# Mutating a nanobody against a Bacillota cysteine-rich VLP domain-containing protein

The target was a cysteine-rich VLP domain-containing protein from Bacillota, possibly one domain of it: MENRFCKRCLLDVIFEEAEYKNMKEYIESISEHIKTEEHEYARRLNFCLQCDNLINGMCKICGCFVEMRAAVKTNYCPSIEKKW

Starting nanobody, numbered sequentially along the chain: DVQLVESGGGSVQAGGSLRLSCAASGRTSSLKMMAWFRQAPGKEREFVVAIILKYGFASYADSVKGRFTISVDNAKDTVYLQMNSLKPEDTAVYYCAASRIYSTIPRSYDYWGLGTQVTVSS

Backbone model:
């Protein structure tokens, strides 16, 4: 993911249905051998749920939807604290 | 096919405690997450706490950390919210919500209760 300003961080309001569908399709398309296992996926998202950097489903550090980033085994939390 | 019913709301003085319950019925085995949201008059609905049912992982909004505790009774398909050290700012309608997927996005919650009023007077 490129490091850029997350314009969606300024919008507390609406996660568009099209973006939600695209995110779900991406996660479903991840091949089994690189997809994060269920327990670890739940663990990762739980940290994001309580993280100050979470804005409307996106992490403001990397500008990506946390559901997508957490769904790949080799990805990691982009914060200095490495919360997951 | 899933219904959520909140209970336990009421009025309390600042510093007091309340315990909310959310009973799920219907096809509850499909649920992955349950959460509490709240909405004060004239404000947007805000996240309070979520729990991942299978693993018991809980996440709290900063404004309630250390004061609120979520728990689940899987035998009764019921989630509880113990609210301690209540403040006037906690005054809101509290909504129970449930999702069939793991998600950080409120839109993923397909099932919502009608809400229970919590009023904290100073």

All structures and binding effects here were computed rather than measured.

## S59V

In the predictions, S59V appeared to compromise binding. Ser59 in CDR2 had hydrogen-bonded to the side chain and backbone of target Asn46 and rested against Leu49 and Gln50. Valine has no hydroxyl to make those bonds, a likely cause, although the variant could not be placed reliably.

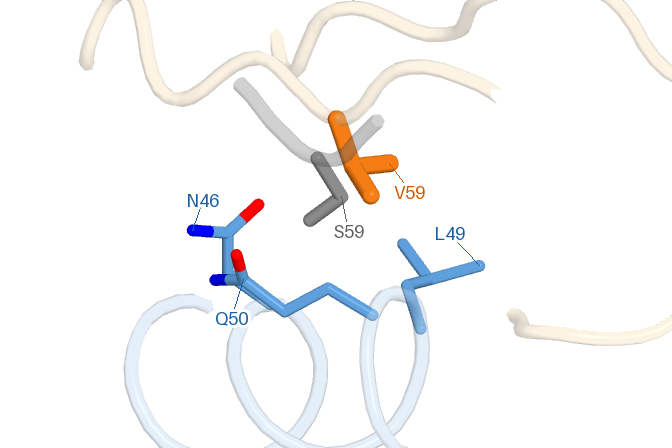
S59V beside target Asn46, Leu49 and Gln50, with the old side chain gray, the new one orange and target residues blue. Here and below, any dashes link polar atoms that lie close in one sampled model; the text counts only contacts that most of the models share.

## S59I and T104D

S59I with T104D was flagged as probably binding far more loosely than the parent sequence. No dependable pose emerged. Besides removing the serine hydroxyl, the pair put a charge where Thr104 in CDR3 had met target Leu45, Leu49 and Val66, and either change could have hurt.

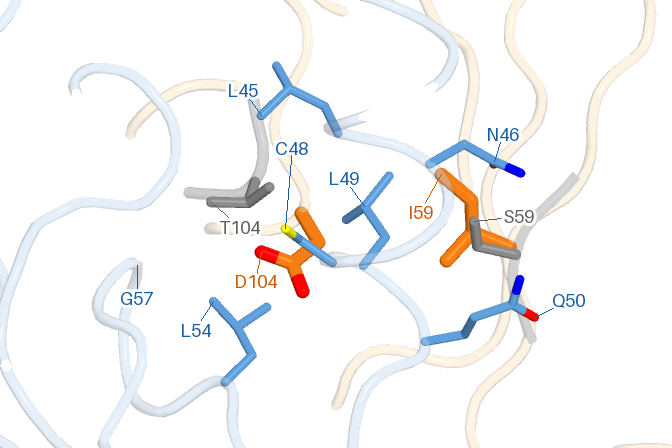
S59I and T104D laid onto the parent's pose, near target Leu45, Asn46, Leu49 and Gln50.

## Y102S and T104D

Comparing Y102S plus T104D with the parent sequence gave the parent a large predicted advantage. Tyr102 in CDR3 had hydrogen-bonded to target Glu38 and lain against Tyr41 and Ala42, a surface serine is too small to cover. Burying aspartate at 104 was presumably costly too, but the variant's placement was uncertain.

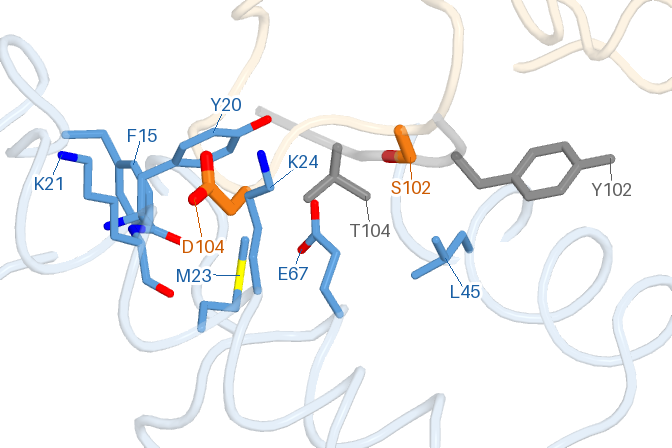
Y102S and T104D laid onto the parent's pose, with target Tyr20, Met23, Leu45 and Glu67.

## Y102W and T104E

After Y102W and T104E, the modelled interface was much less stable, again with no trustworthy pose. Keeping position 102 aromatic and lengthening the acid at 104 brought no rescue. A carboxylate facing hydrophobic target residues remained the common suspect, though it was never tested alone.

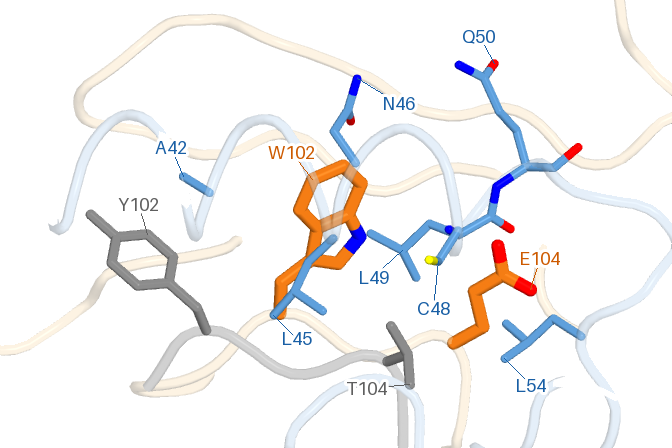
Y102W and T104E laid onto the parent's pose, near target Ala42, Leu45 and Leu49.

## I52F and F57Y

As a result of I52F and F57Y, predicted affinity rose sharply, and this variant became the parent sequence. In CDR2, Ile52 had reached only target Ala42, whereas Phe52 also covered Leu45, Asn46 and Leu49 along the same helix. Tyr57 kept the old ring's contacts with target His39, Ala42, Arg43 and Asn46 and added a hydrogen bond to His39.

Fuller coverage of the helix apparently outweighed the loss of hydrogen bonds from binder Tyr102 to target Glu38 and from binder Arg107 to the backbone of target Phe15.

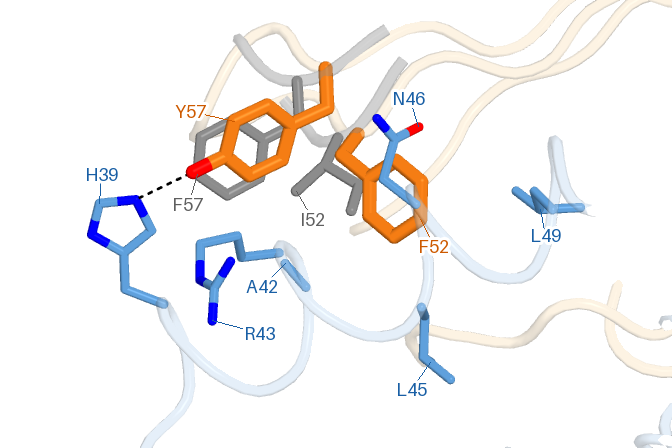
I52F and F57Y against target His39, Ala42, Arg43, Leu45, Asn46 and Leu49.

## T104V

T104V gave a better predicted binder and was carried forward. In the parent, Thr104 had sat among target Leu45, Leu49, Leu54 and Val66, hydrogen-bonding to Glu67. Valine kept that packing and the backbone hydrogen bond to Glu67, giving up only the side-chain bond. A methyl probably suited these greasy surroundings better than a hydroxyl.

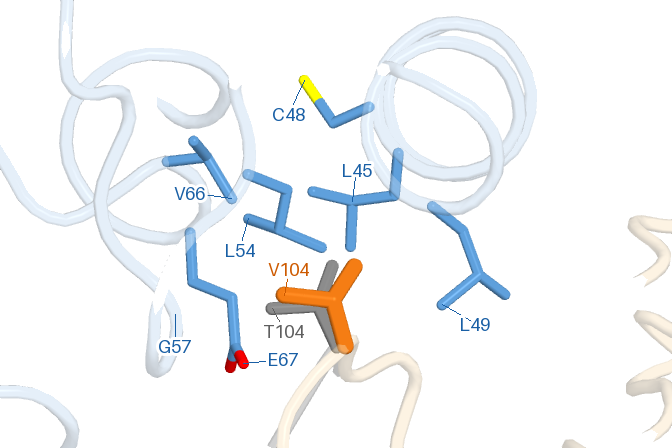
T104V among target Leu45, Leu49, Leu54, Val66 and Glu67.

## A58P

A58P appeared to weaken computed binding. Alanine and proline at this CDR2 position both merely grazed target Asn46 and Gln50, so the contacts did not explain the loss. Proline may have strained the backbone between binder Tyr57 and Ser59.

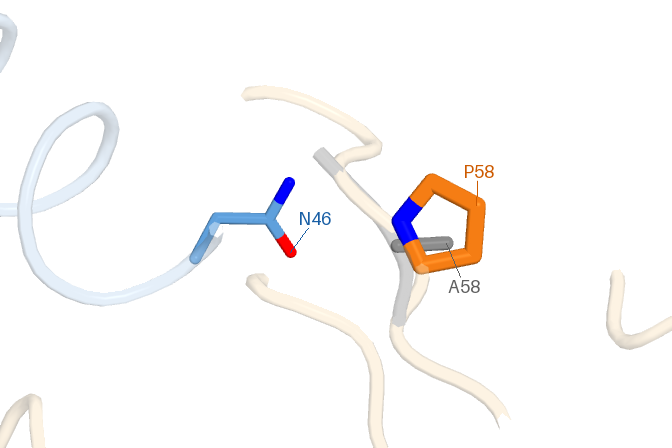
A58P near target Asn46.

## S103A

The S103A variant was predicted to be looser than the parent sequence. Ser103 in CDR3 had hydrogen-bonded to target Glu67, while alanine only brushed Glu67 and Leu49. Binder Ile105 and Ser108 gained hydrogen bonds to that glutamate, and binder Tyr102 regained its bond to target Glu38, but these seemingly did not replace the serine.

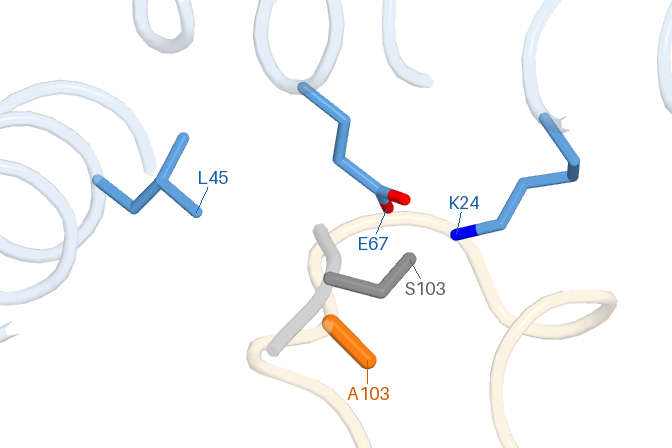
S103A with target Lys24, Leu45 and Glu67.

## I105F and R107L

Against I105F with R107L, the predicted advantage lay with the parent sequence. In CDR3, Phe105 kept isoleucine's contacts with target Met23, Gly57 and Glu67 and added Tyr20, Asn56 and Phe65. Leu107 still touched target Tyr20 but lost arginine's salt bridge to Glu17, and binder Tyr55 lost its bond to the backbone of target His39. The wider packing apparently did not repay the polar losses.

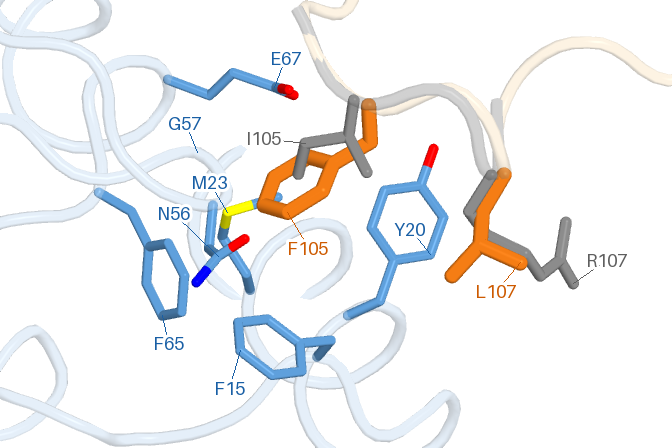
I105F and R107L with target Tyr20, Met23, Asn56, Gly57, Phe65 and Glu67.

## A58P and R107L

With A58P and R107L, the interface was predicted to be far less stable. Pro58 remained peripheral, while Leu107 lost the salt bridge and only skimmed target Phe15, Glu16, Glu17 and Tyr20. The pair fared worse than A58P alone, suggesting that the arginine contributed.

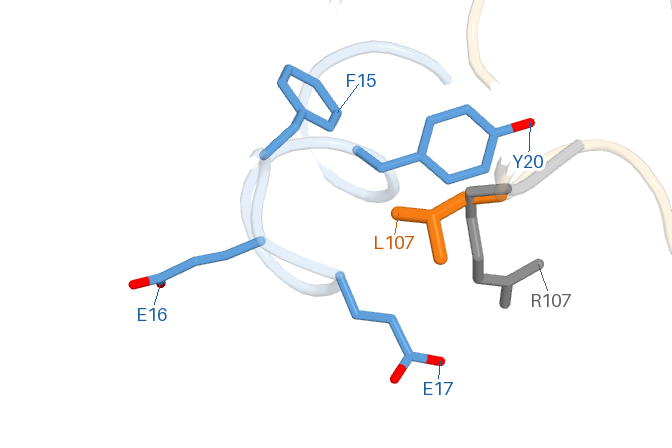
R107L near target Phe15, Glu16, Glu17 and Tyr20.

## M33R and A58P

M33R with A58P lowered predicted affinity steeply. Position 33 in CDR1 hardly reached target Leu49 with either side chain, and Pro58 again made little contact. The damage may have been indirect: binder Ser59 lost its bond to the backbone of target Asn46, and binder Arg107 traded its salt bridge with target Glu17 for a bond to the Phe15 backbone.

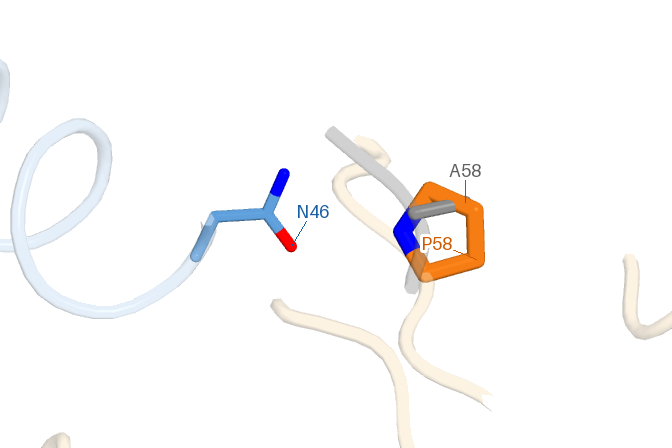
A58P beside target Asn46.

## I105F and Y109F

I105F with Y109F made a worse predicted binder. Phe105 again spread further, adding target Phe15, Tyr20, Asn56 and Phe65, while position 109 in CDR3 had no lasting target contact before or after. The contacts offered no clear cause. Both variants carrying Phe105 lost ground, but neither isolated it.

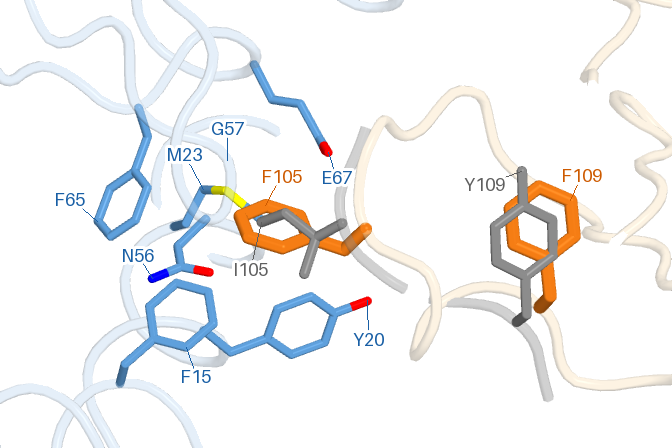
I105F and Y109F with target Phe15, Tyr20, Met23, Asn56 and Phe65.

## I101W

By the calculations, I101W appeared to impair binding. Ile101 in CDR3 had scarcely met target Tyr20 and Lys24, whereas tryptophan lay against Lys24 and Glu28. Its bulk may have displaced the loop, since binder Ile105 moved from target Met23 to Tyr20 and binder Arg107 lost its packing on that tyrosine.

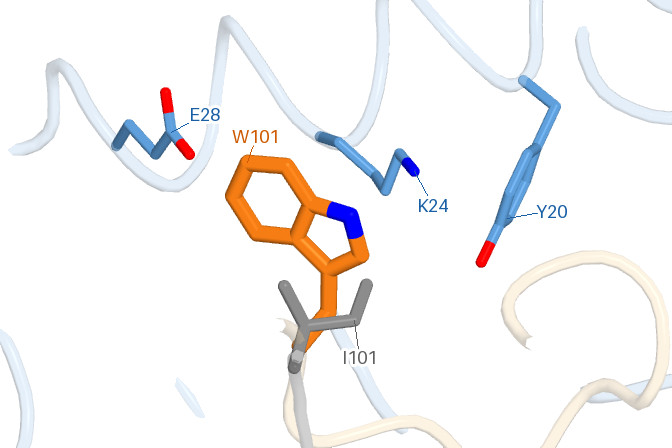
I101W with target Tyr20, Lys24 and Glu28.

## Y55L

Y55L came out as probably far looser than the parent sequence in the models. Tyr55 in CDR2 had covered target Glu38, His39 and Ala42, hydrogen-bonding to Glu38 and the His39 backbone. Leucine retained only packing against His39.

Binder Lys54 also lost its salt bridge to target Glu38, and binder Tyr57 and Val104 lost packing on target His39 and Val66, respectively. The tyrosine therefore probably helped seat the wider interface.

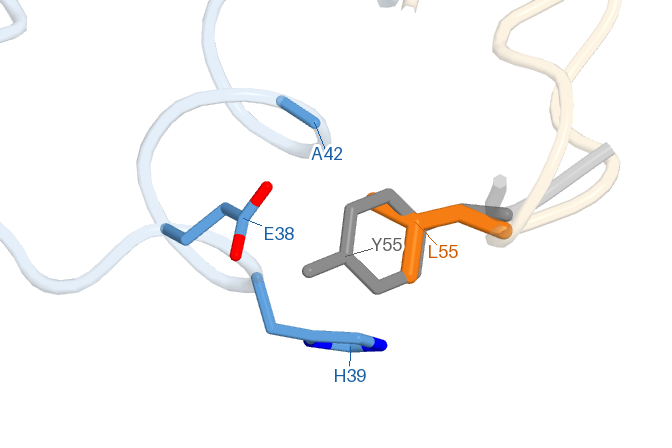
Y55L against target Glu38, His39 and Ala42.

## I101E

I101E against the parent sequence was a predicted tie, and it was not kept. Glutamate replaced isoleucine's glancing contacts with a hydrogen bond to target Tyr20 and a salt bridge to Lys24. The cost of stripping water from these groups may have cancelled the gain.

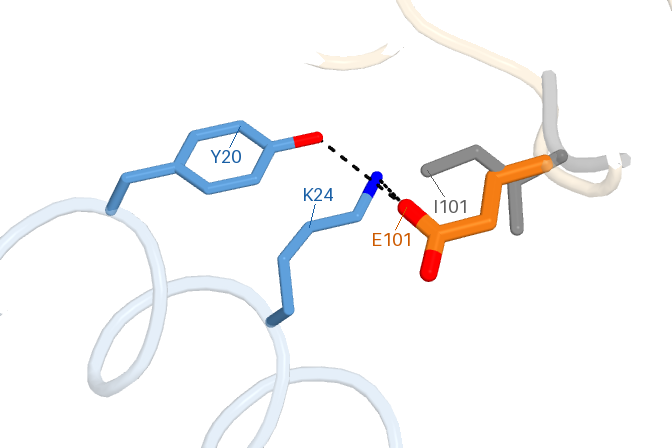
I101E with target Tyr20 and Lys24.

## L53V and R100S

After L53V and R100S, the modelled interface was about as stable as before, and the parent sequence stayed. Neither position 53 in CDR2 nor position 100 in CDR3 engaged the target steadily with either residue, which fits the neutral result.

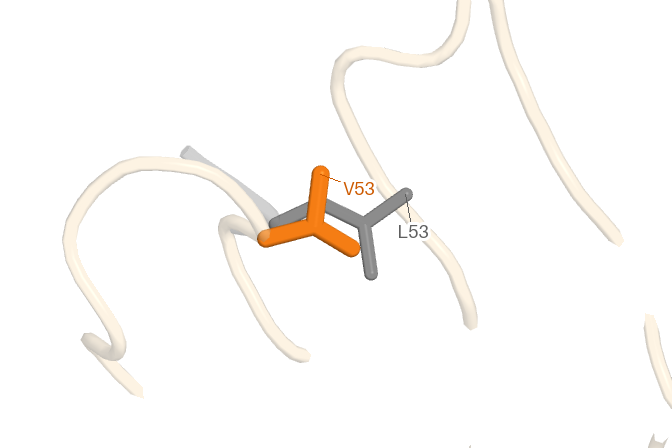
L53V, with no target residue close enough to draw.

## Y57F

With the reversion Y57F, predicted affinity held, and the parent kept its tyrosine. Phenylalanine lost the hydrogen bond to target His39 but still covered His39, Ala42, Arg43 and Asn46. The hydroxyl thus seemed dispensable, pointing to I52F as the main source of the earlier paired gain.

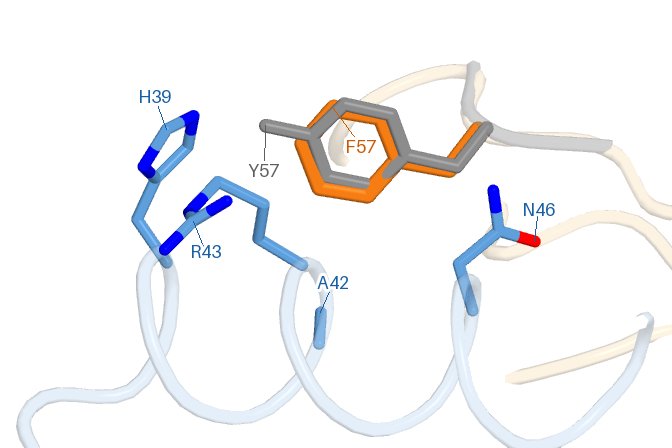
Y57F against target His39, Ala42, Arg43 and Asn46.

## S103A and R107K

S103A with R107K yielded a poorer predicted binder. Ala103 again lost the hydrogen bond to target Glu67. Lys107 contacted target Glu16 and Tyr20 but, despite its charge, did not keep the Glu17 salt bridge. S103A alone had fared similarly, so the lysine's own cost was unclear.

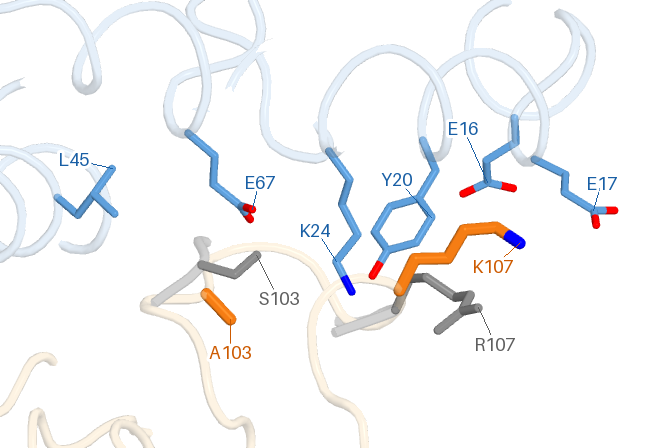
S103A and R107K with target Glu16, Glu17, Tyr20 and Glu67.

## The final design: I52F, F57Y and T104V

The best design carried these three mutations, had a confidently modelled interface and was predicted to bind far better than the starting nanobody.

Final sequence: DVQLVESGGGSVQAGGSLRLSCAASGRTSSLKMMAWFRQAPGKEREFVVAIFLKYGYASYADSVKGRFTISVDNAKDTVYLQMNSLKPEDTAVYYCAASRIYSVIPRSYDYWGLGTQVTVSS

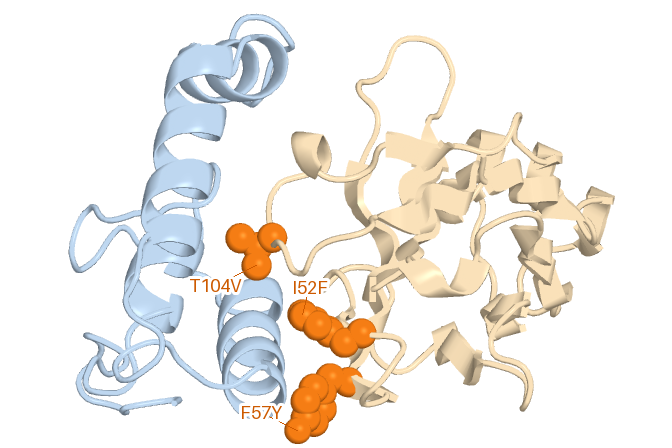
The final complex, with the target pale blue, the binder pale orange and the I52F, F57Y and T104V side chains as orange spheres.

## What this target wants from a binder

The predictions favored aromatic coverage of the target helix running from Glu38 to Gln50: phenylalanine at binder position 52, tyrosine at 55 and either ring at 57. Binder Tyr102 lay on the same helix, and binder Lys32 and Lys54 paired with target Glu38, though none of these three was tested alone.

At binder position 104, they favored a small hydrophobic side chain facing target Leu45, Leu49, Leu54 and Val66. Around it they preferred specific polar partners: Ser59 for target Asn46, Ser103 for target Glu67 and probably Arg107 for target Glu17.

They disfavored leucine at 55, proline at 58, tryptophan at 101 and the loss of either serine. Acids at 104, phenylalanine at 105 and arginine at 33 also looked unfavorable, though only in paired mutations. Extra contacts from positions 101 and 105 brought no predicted gain, and the variants that improved were those that better matched the helix face and its adjoining hydrophobic patch.